# Mutating a minibinder against a Streptomyces ricin B lectin domain

The target is a ricin B lectin domain-containing protein from Streptomyces.

Target sequence: MSAPRKFALVLATAGLAAGGFAATAGSAHAAPQAHTFRASVQNYADDTNLDEYYGHQRGAVVLTRDAREAYQVFTFTSVGNPASGKYTIKGSHFGLCLAAKGPGQQIQQEACDVNKLSQQWKAGTVEQPTRIESVKFPGQVLQGNGLDRSVVTNQYTARSSQLWTLYTKD

Starting minibinder: MEELRRRLAEAGITLEDALKVVAHPDFRAKATSDEVATTFAFKAFINTQGPKMGFTPEQIKVFRATFRPLYELQLELEQ

Structure prediction before any mutation:
Amino acid sequence: MSAPRKFALVLATAGLAAGGFAATAGSAHAAPQAHTFRASVQNYADDTNLDEYYGHQRGAVVLTRDAREAYQVFTFTSVGNPASGKYTIKGSHFGLCLAAKGPGQQIQQEACDVNKLSQQWKAGTVEQPTRIESVKFPGQVLQGNGLDRSVVTNQYTARSSQLWTLYTKD
Amino acid sequence: MEELRRRLAEAGITLEDALKVVAHPDFRAKATSDEVATTFAFKAFINTQGPKMGFTPEQIKVFRATFRPLYELQLELEQ
């Protein structure tokens, strides 16, 4: 695995967007498709993955656990314009969406509702590792707390536990 | 401590040897107070130097997974 690059969510990193691109032909732009992908979500601090299984039984929280094939694949589905970087995040096994419950609180798995801001997350898909920031609670990012511990949101302070590597499954 | 030692032992690594790894001069020369940069530096160090030090891929994964508490322990012991 190559060394990850440092990431910054900066409003000023729009240098490549200054140049207009002209799509020539063959693009079907009349009805933009929702961007969706499947990924495991690995904590940068300790290489544990988001895991939907045991947390579901413990009040629908989400734990991080050692990497395994089952219960750790999440479907990211864009919310609105894919360029916004906003997604719902749905576990592949239970089909539940990750929801922020407030600053510092354990996230929960809930019945999906794309209109709930608590179920919307900003994530980078090009630069890795990325923060995964709550849309409802700006500044609150997913934070791992170690193996077999629940994932919370917390104020971003540039800790390695607050960064995640998305390993796409397709 | 006991969880850290257990995780290392499962991969055949003593805590004492693991502490020597996070004290290694080639890593420590790149360690700073910036936690993310230091974590990146350790991952780069262990991926490139771990095999040369005789560590298996499984052991390298364990070093990456236990780096943060292991390094914090080493810093505490140095005080």

All structures and outcomes here come from computation: they are plausible predictions, untested by experiment.

## Binder helix 4

Step 1. Can I order K43Q without worrying about losing binding to the target?

Prediction: No, binding likely drops sharply below the starting design, our reference. K43, on helix 4, packs against target Y44, hydrogen-bonds to its backbone and forms a salt bridge with target D47. Neutral glutamine cannot form that bridge, which may be why the variant has no reliable placement.

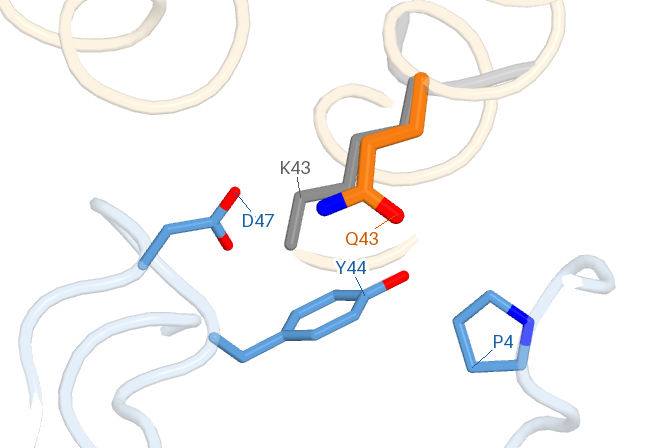
K43Q overlaid on the earlier pose near target Y44 and D47, with the old side chain gray, the new one orange and target residues blue. In every panel, a dashed line is a polar contact in that particular model; the discussion ignores those that don't recur across predictions.

Step 2. Does E3L+T39Q+F40Y retain, exceed or fall short of the reference's binding?

Prediction: It falls far short, with no dependable binding mode. E3, on helix 1, has no lasting contact, while on helix 4, F40 grazes target Y44 and T39 nestles against target Y44 and S160. Glutamine may be too long for that spot, but the three mutations cannot be judged separately.

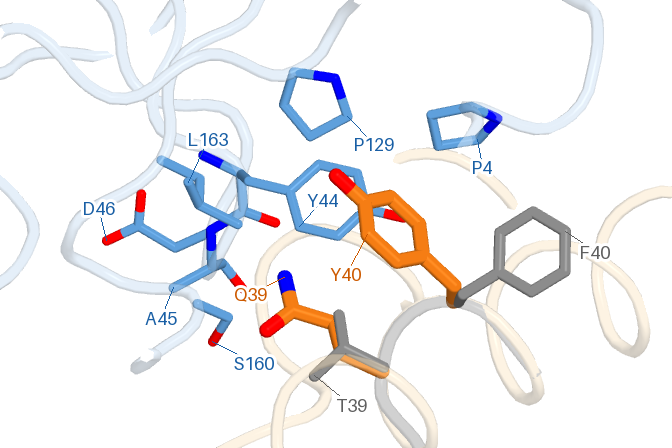
T39Q and F40Y overlaid on the earlier pose near target Y44, S160 and L163.

## Helices 1 and 5

Step 3. Would R7K strengthen the binder's grip?

Prediction: No, it weakens it greatly. R7, on helix 1, pairs with target D66 and lies against target L147. Lysine keeps the charge but loses the salt bridge and only brushes L147, suggesting that arginine's reach and broad, flat tip matter.

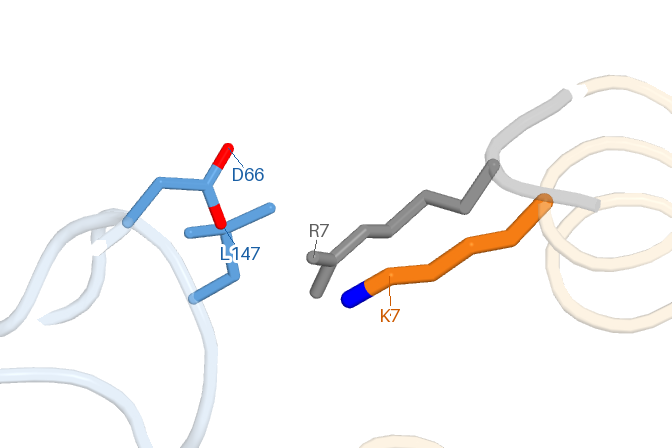
R7K with target D66 and L147.

Step 4. Following R64M, how does the binder compare with the reference?

Prediction: It binds far worse. R64, on helix 5, rests against target D47 and forms a salt bridge with it. Methionine offers length without charge, and the variant's position becomes uncertain, probably because that pairing is gone.

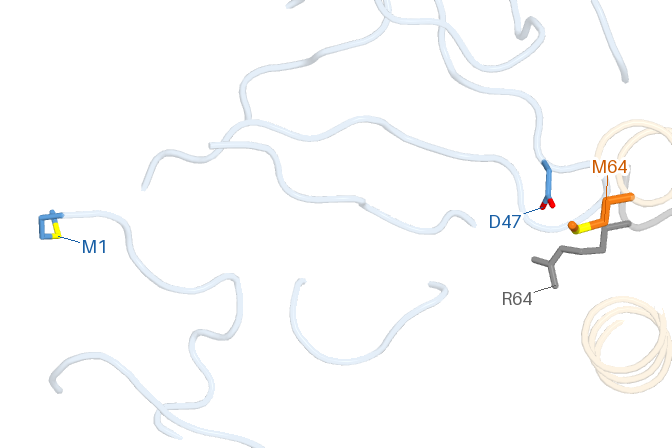
R64M with target M1 and D47.

Step 5. Can I order E3R+F40K+A65S without risking a loss of binding?

Prediction: Yes, binding should improve, and this becomes the reference. Where E3 had no stable partner, R3 hydrogen-bonds to the backbone of target L147, despite the like charge of target R149 nearby. K40 and, on helix 5, S65 only skim target Y44 and D46 respectively, as their predecessors did. Binder V36 also gains packing on Y44. The new hydrogen bond could explain the gain, but no mutation here is tested alone.

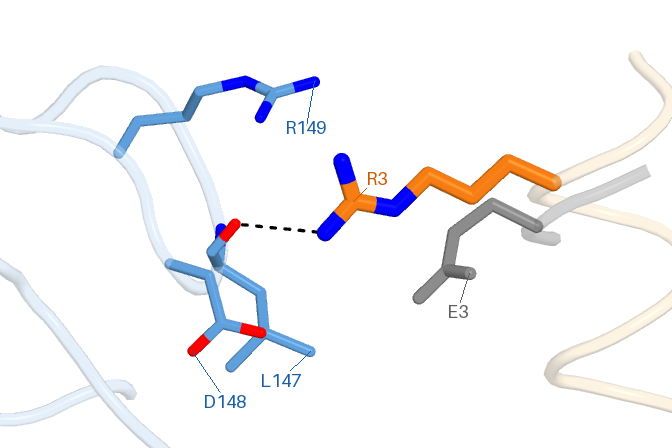
E3R with target L147, D148 and R149.

## Helix 4 and its flanking helices

Step 6. Does E35D+K43R match, beat or trail the reference's binding?

Prediction: It trails badly, and its placement is unreliable. E35, on helix 4, packs against target R159 and S160, forming a salt bridge with the first and hydrogen bonds with the second. K43 holds target Y44 and D47. Both mutations preserve charge, so the shorter aspartate, the bulkier arginine or both may spoil the geometry.

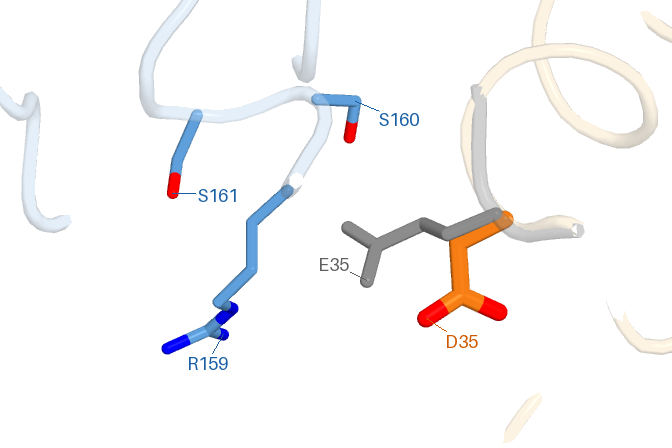
E35D overlaid on the earlier pose near target R159, S160 and S161.

Step 7. Would R7W+E35L+K40I tighten the binder's hold?

Prediction: No, it loosens it severely, leaving no convincing pose. Tryptophan replaces the arginine lying on target L147, leucine cannot reproduce E35's polar bonds to target R159 and S160, and isoleucine replaces a lysine at the fringe of target Y44. Losing E35's bonds is a plausible cause, though not an isolated one.

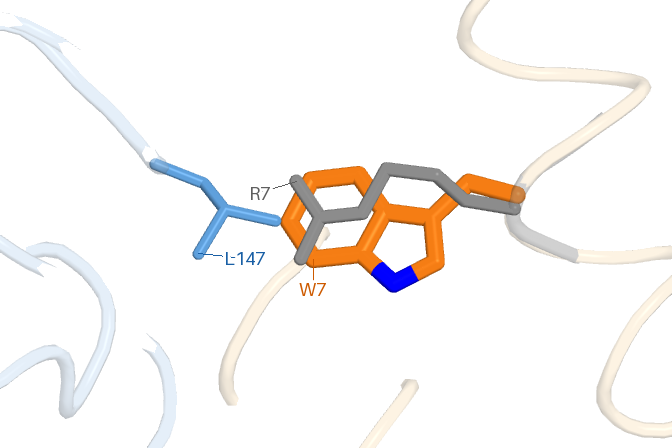
R7W overlaid on the earlier pose beside target L147.

Step 8. With R3Y+K40I+S65K, how does binding compare with the reference?

Prediction: It is far worse, with no well-defined complex. Tyrosine removes the arginine bonded to target L147's backbone, while K40 and S65 had only glancing contact with target Y44 and D46. A lysine near the target's aspartates looks attractive on paper, but any benefit fails to rescue this combination.

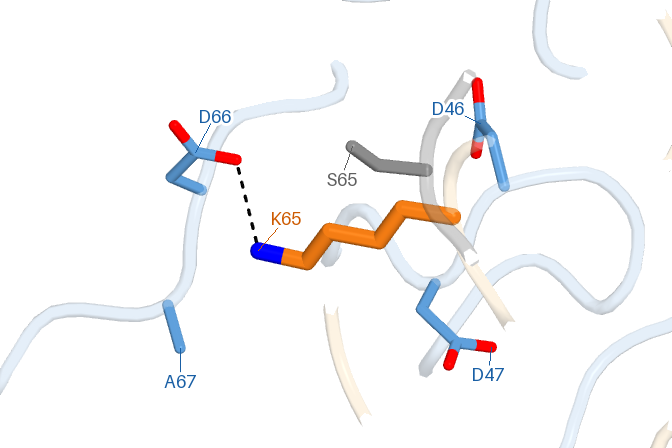
S65K with target D46, D47, D66 and A67.

## Helix 5 beside target A45

Step 9. Can I order R68L and expect to keep binding?

Prediction: Yes, binding should improve, making this the new reference. R68, on helix 5, has no consistent contact, whereas leucine packs on target A45, whose methyl group suits a nonpolar neighbor. Helix 4 adjusts too: T39 gains a hydrogen bond to target S160, E35 keeps only its hydrogen bond to that residue's backbone, and packing is lost between V36 and S160 and between K43 and target Y44. The new hydrophobic contact may outweigh those losses.

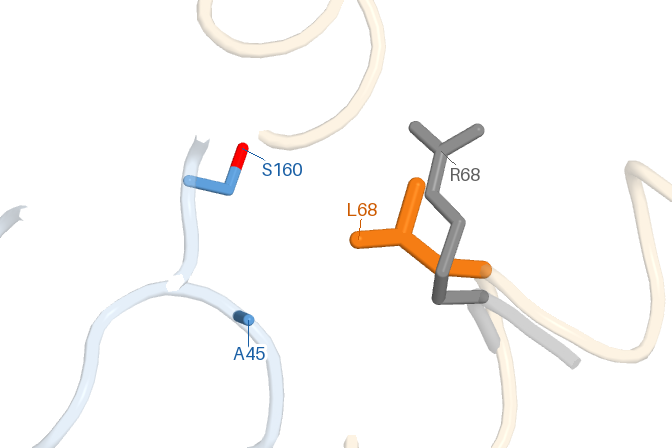
R68L with target A45 and S160.

## The charged positions

Step 10. Does K43R alone retain, exceed or fall short of the reference's binding?

Prediction: It falls far short, with no trustworthy placement. K43 bonds to both target D47 and the backbone of target Y44. Since glutamine and arginine each do poorly here, the site seems to need lysine's compact charged tip, rather than just any positive or polar group.

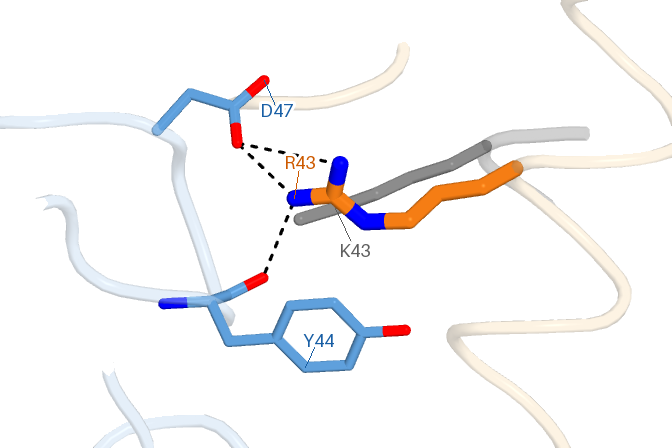
K43R with target Y44 and D47.

Step 11. Would E35K give the binder a stronger grip?

Prediction: No, a much weaker one, and the pose becomes uncertain. E35 pairs with target R159 and accepts a hydrogen bond from the backbone of target S160. Lysine can do neither, and probably repels R159.

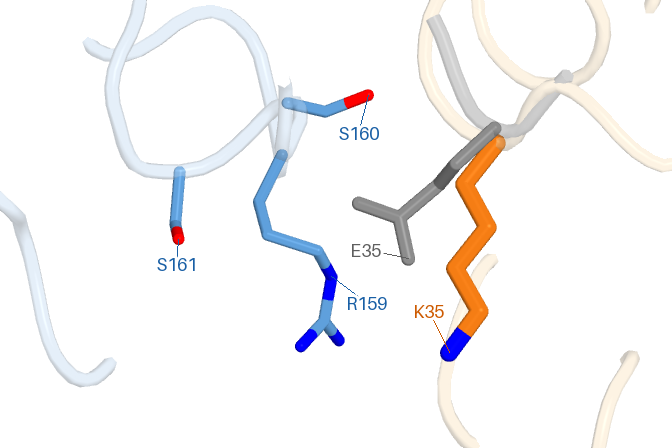
E35K overlaid on the earlier pose near target R159, S160 and S161.

Step 12. After E35Q+K61N+R64K, how does the binder measure up to the reference?

Prediction: It binds far worse and has no clear binding mode. Glutamine keeps E35's shape but removes the charge that pairs with target R159. Lysine shortens the side chain bridging to target D47, and K61, also on helix 5, has no regular target contact. Either disturbed salt bridge could be responsible.

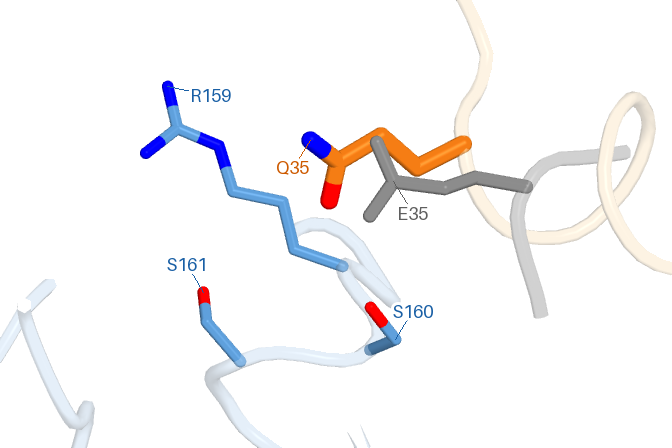
E35Q with target R159, S160 and S161.

## In and around the contact surface

Step 13. Can I order A9S+F63Y without worrying that binding will suffer?

Prediction: Yes, binding should improve, and both mutations enter the reference. Each adds a hydroxyl, on helices 1 and 5 respectively, but neither position keeps in touch with the target before or after. The pose shifts and binder K43 regains its packing on target Y44. The effect seems indirect, as contacts at the mutated positions do not explain it.

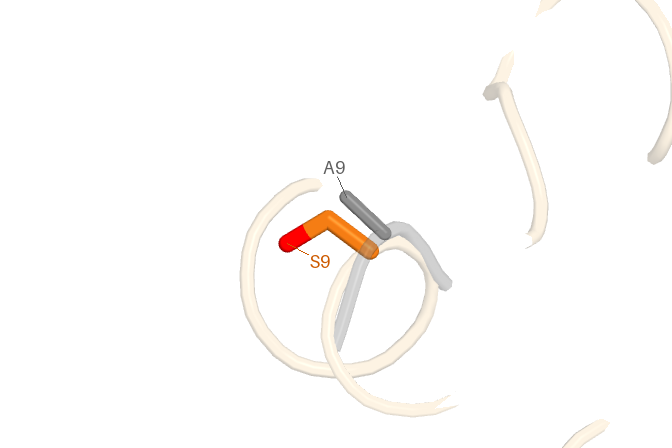
A9S, with no target residue close enough to be drawn.

Step 14. Does R7H+V36Y+L68I hold, raise or lower binding relative to the reference?

Prediction: It lowers it greatly. Histidine loses R7's salt bridge to target D66 and scarcely reaches target L147. On helix 4, V36 packs on target Y44, R159 and L163; the larger tyrosine trades R159 for target P129. Isoleucine only grazes target A45 and S160, where leucine sat firmly on A45. Any of these changes could contribute.

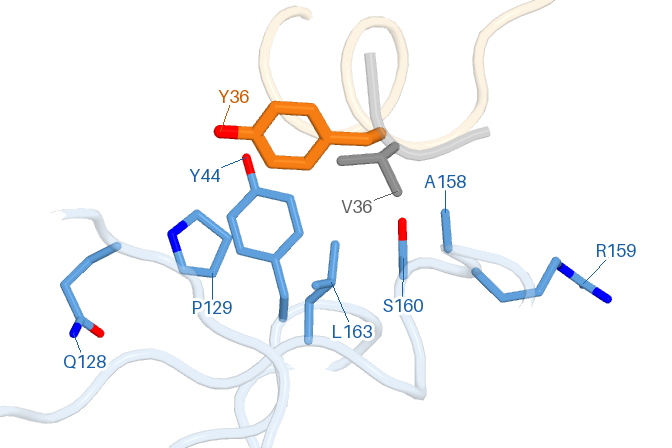
V36Y with target Y44, P129, R159 and L163.

## Along helix 5

Step 15. Would R64N strengthen the binder's hold on the target?

Prediction: No, it weakens it considerably. Short, neutral asparagine gives up R64's packing and salt bridge with target D47, merely skimming target A45, D46 and D47. The pose shifts, and binder E35 exchanges packing on target S160 for a hydrogen bond. Together with R64M, this suggests that neither length nor polarity is enough without charge.

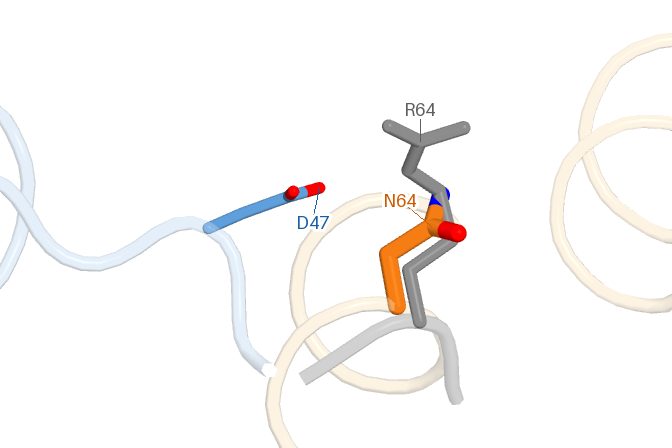
R64N with target D47.

Step 16. Following L68F+E72K, how does binding compare with the reference?

Prediction: It is far worse, and no credible pose emerges. L68 sits on target A45, and E72, further along helix 5, forms a salt bridge with target R159 in the reference. Phenylalanine may crowd A45 and lysine may repel R159, but their effects are not separated.

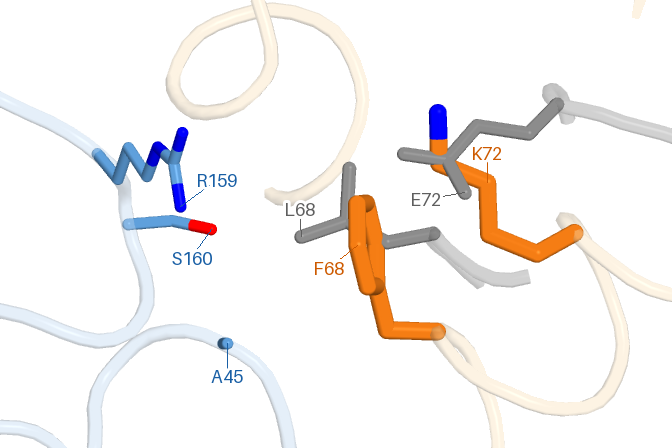
L68F and E72K with target A45, R159 and S160.

## What this target wants

The best design is the one from step 13, carrying E3R+A9S+F40K+F63Y+A65S+R68L. Its interface is confidently modelled, and it is predicted to bind far better than the start.

Final sequence: MERLRRRLSEAGITLEDALKVVAHPDFRAKATSDEVATTKAFKAFINTQGPKMGFTPEQIKVYRSTFLPLYELQLELEQ

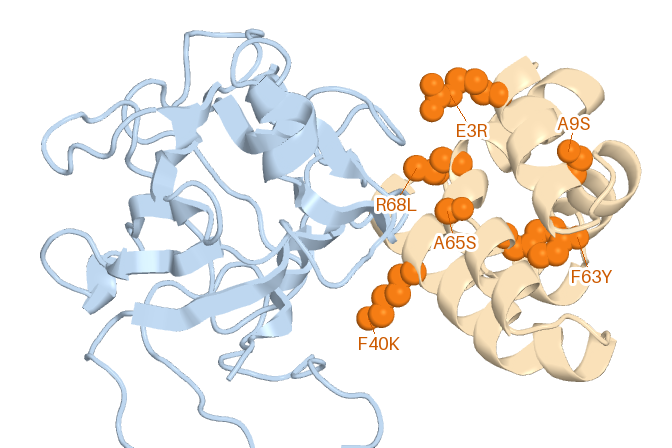
The final complex, with the target pale blue, the binder pale orange and side chains that differ from the start as orange spheres.

The predictions favor charged side chains of particular shapes on a largely loop-built site. On the binder, that means arginine at 7 for target D66 and L147, lysine at 43 for target Y44 and D47, and arginine at 64 for D47 as well. Glutamate at 35 serves target R159 and S160, with binder E72 also pairing with R159.

Around these, the predictions favor modestly sized side chains that pack closely: binder V36 on target Y44, R159 and L163, T39 on target Y44 and S160, S65 on target D46, and L68 on target A45. Binder R3 adds a hydrogen bond to target L147's backbone. Of all these, only L68 is shown to help predicted binding as a single mutation.

The predictions argue against neutralizing or reversing the salt bridges, and even against swapping arginine and lysine at 7 or 43. Bulkier residues at 36, 39 and 68 also look risky, though they appear only in combinations. The predicted gains all come from changing positions that had little or no target contact while keeping the established charged residues.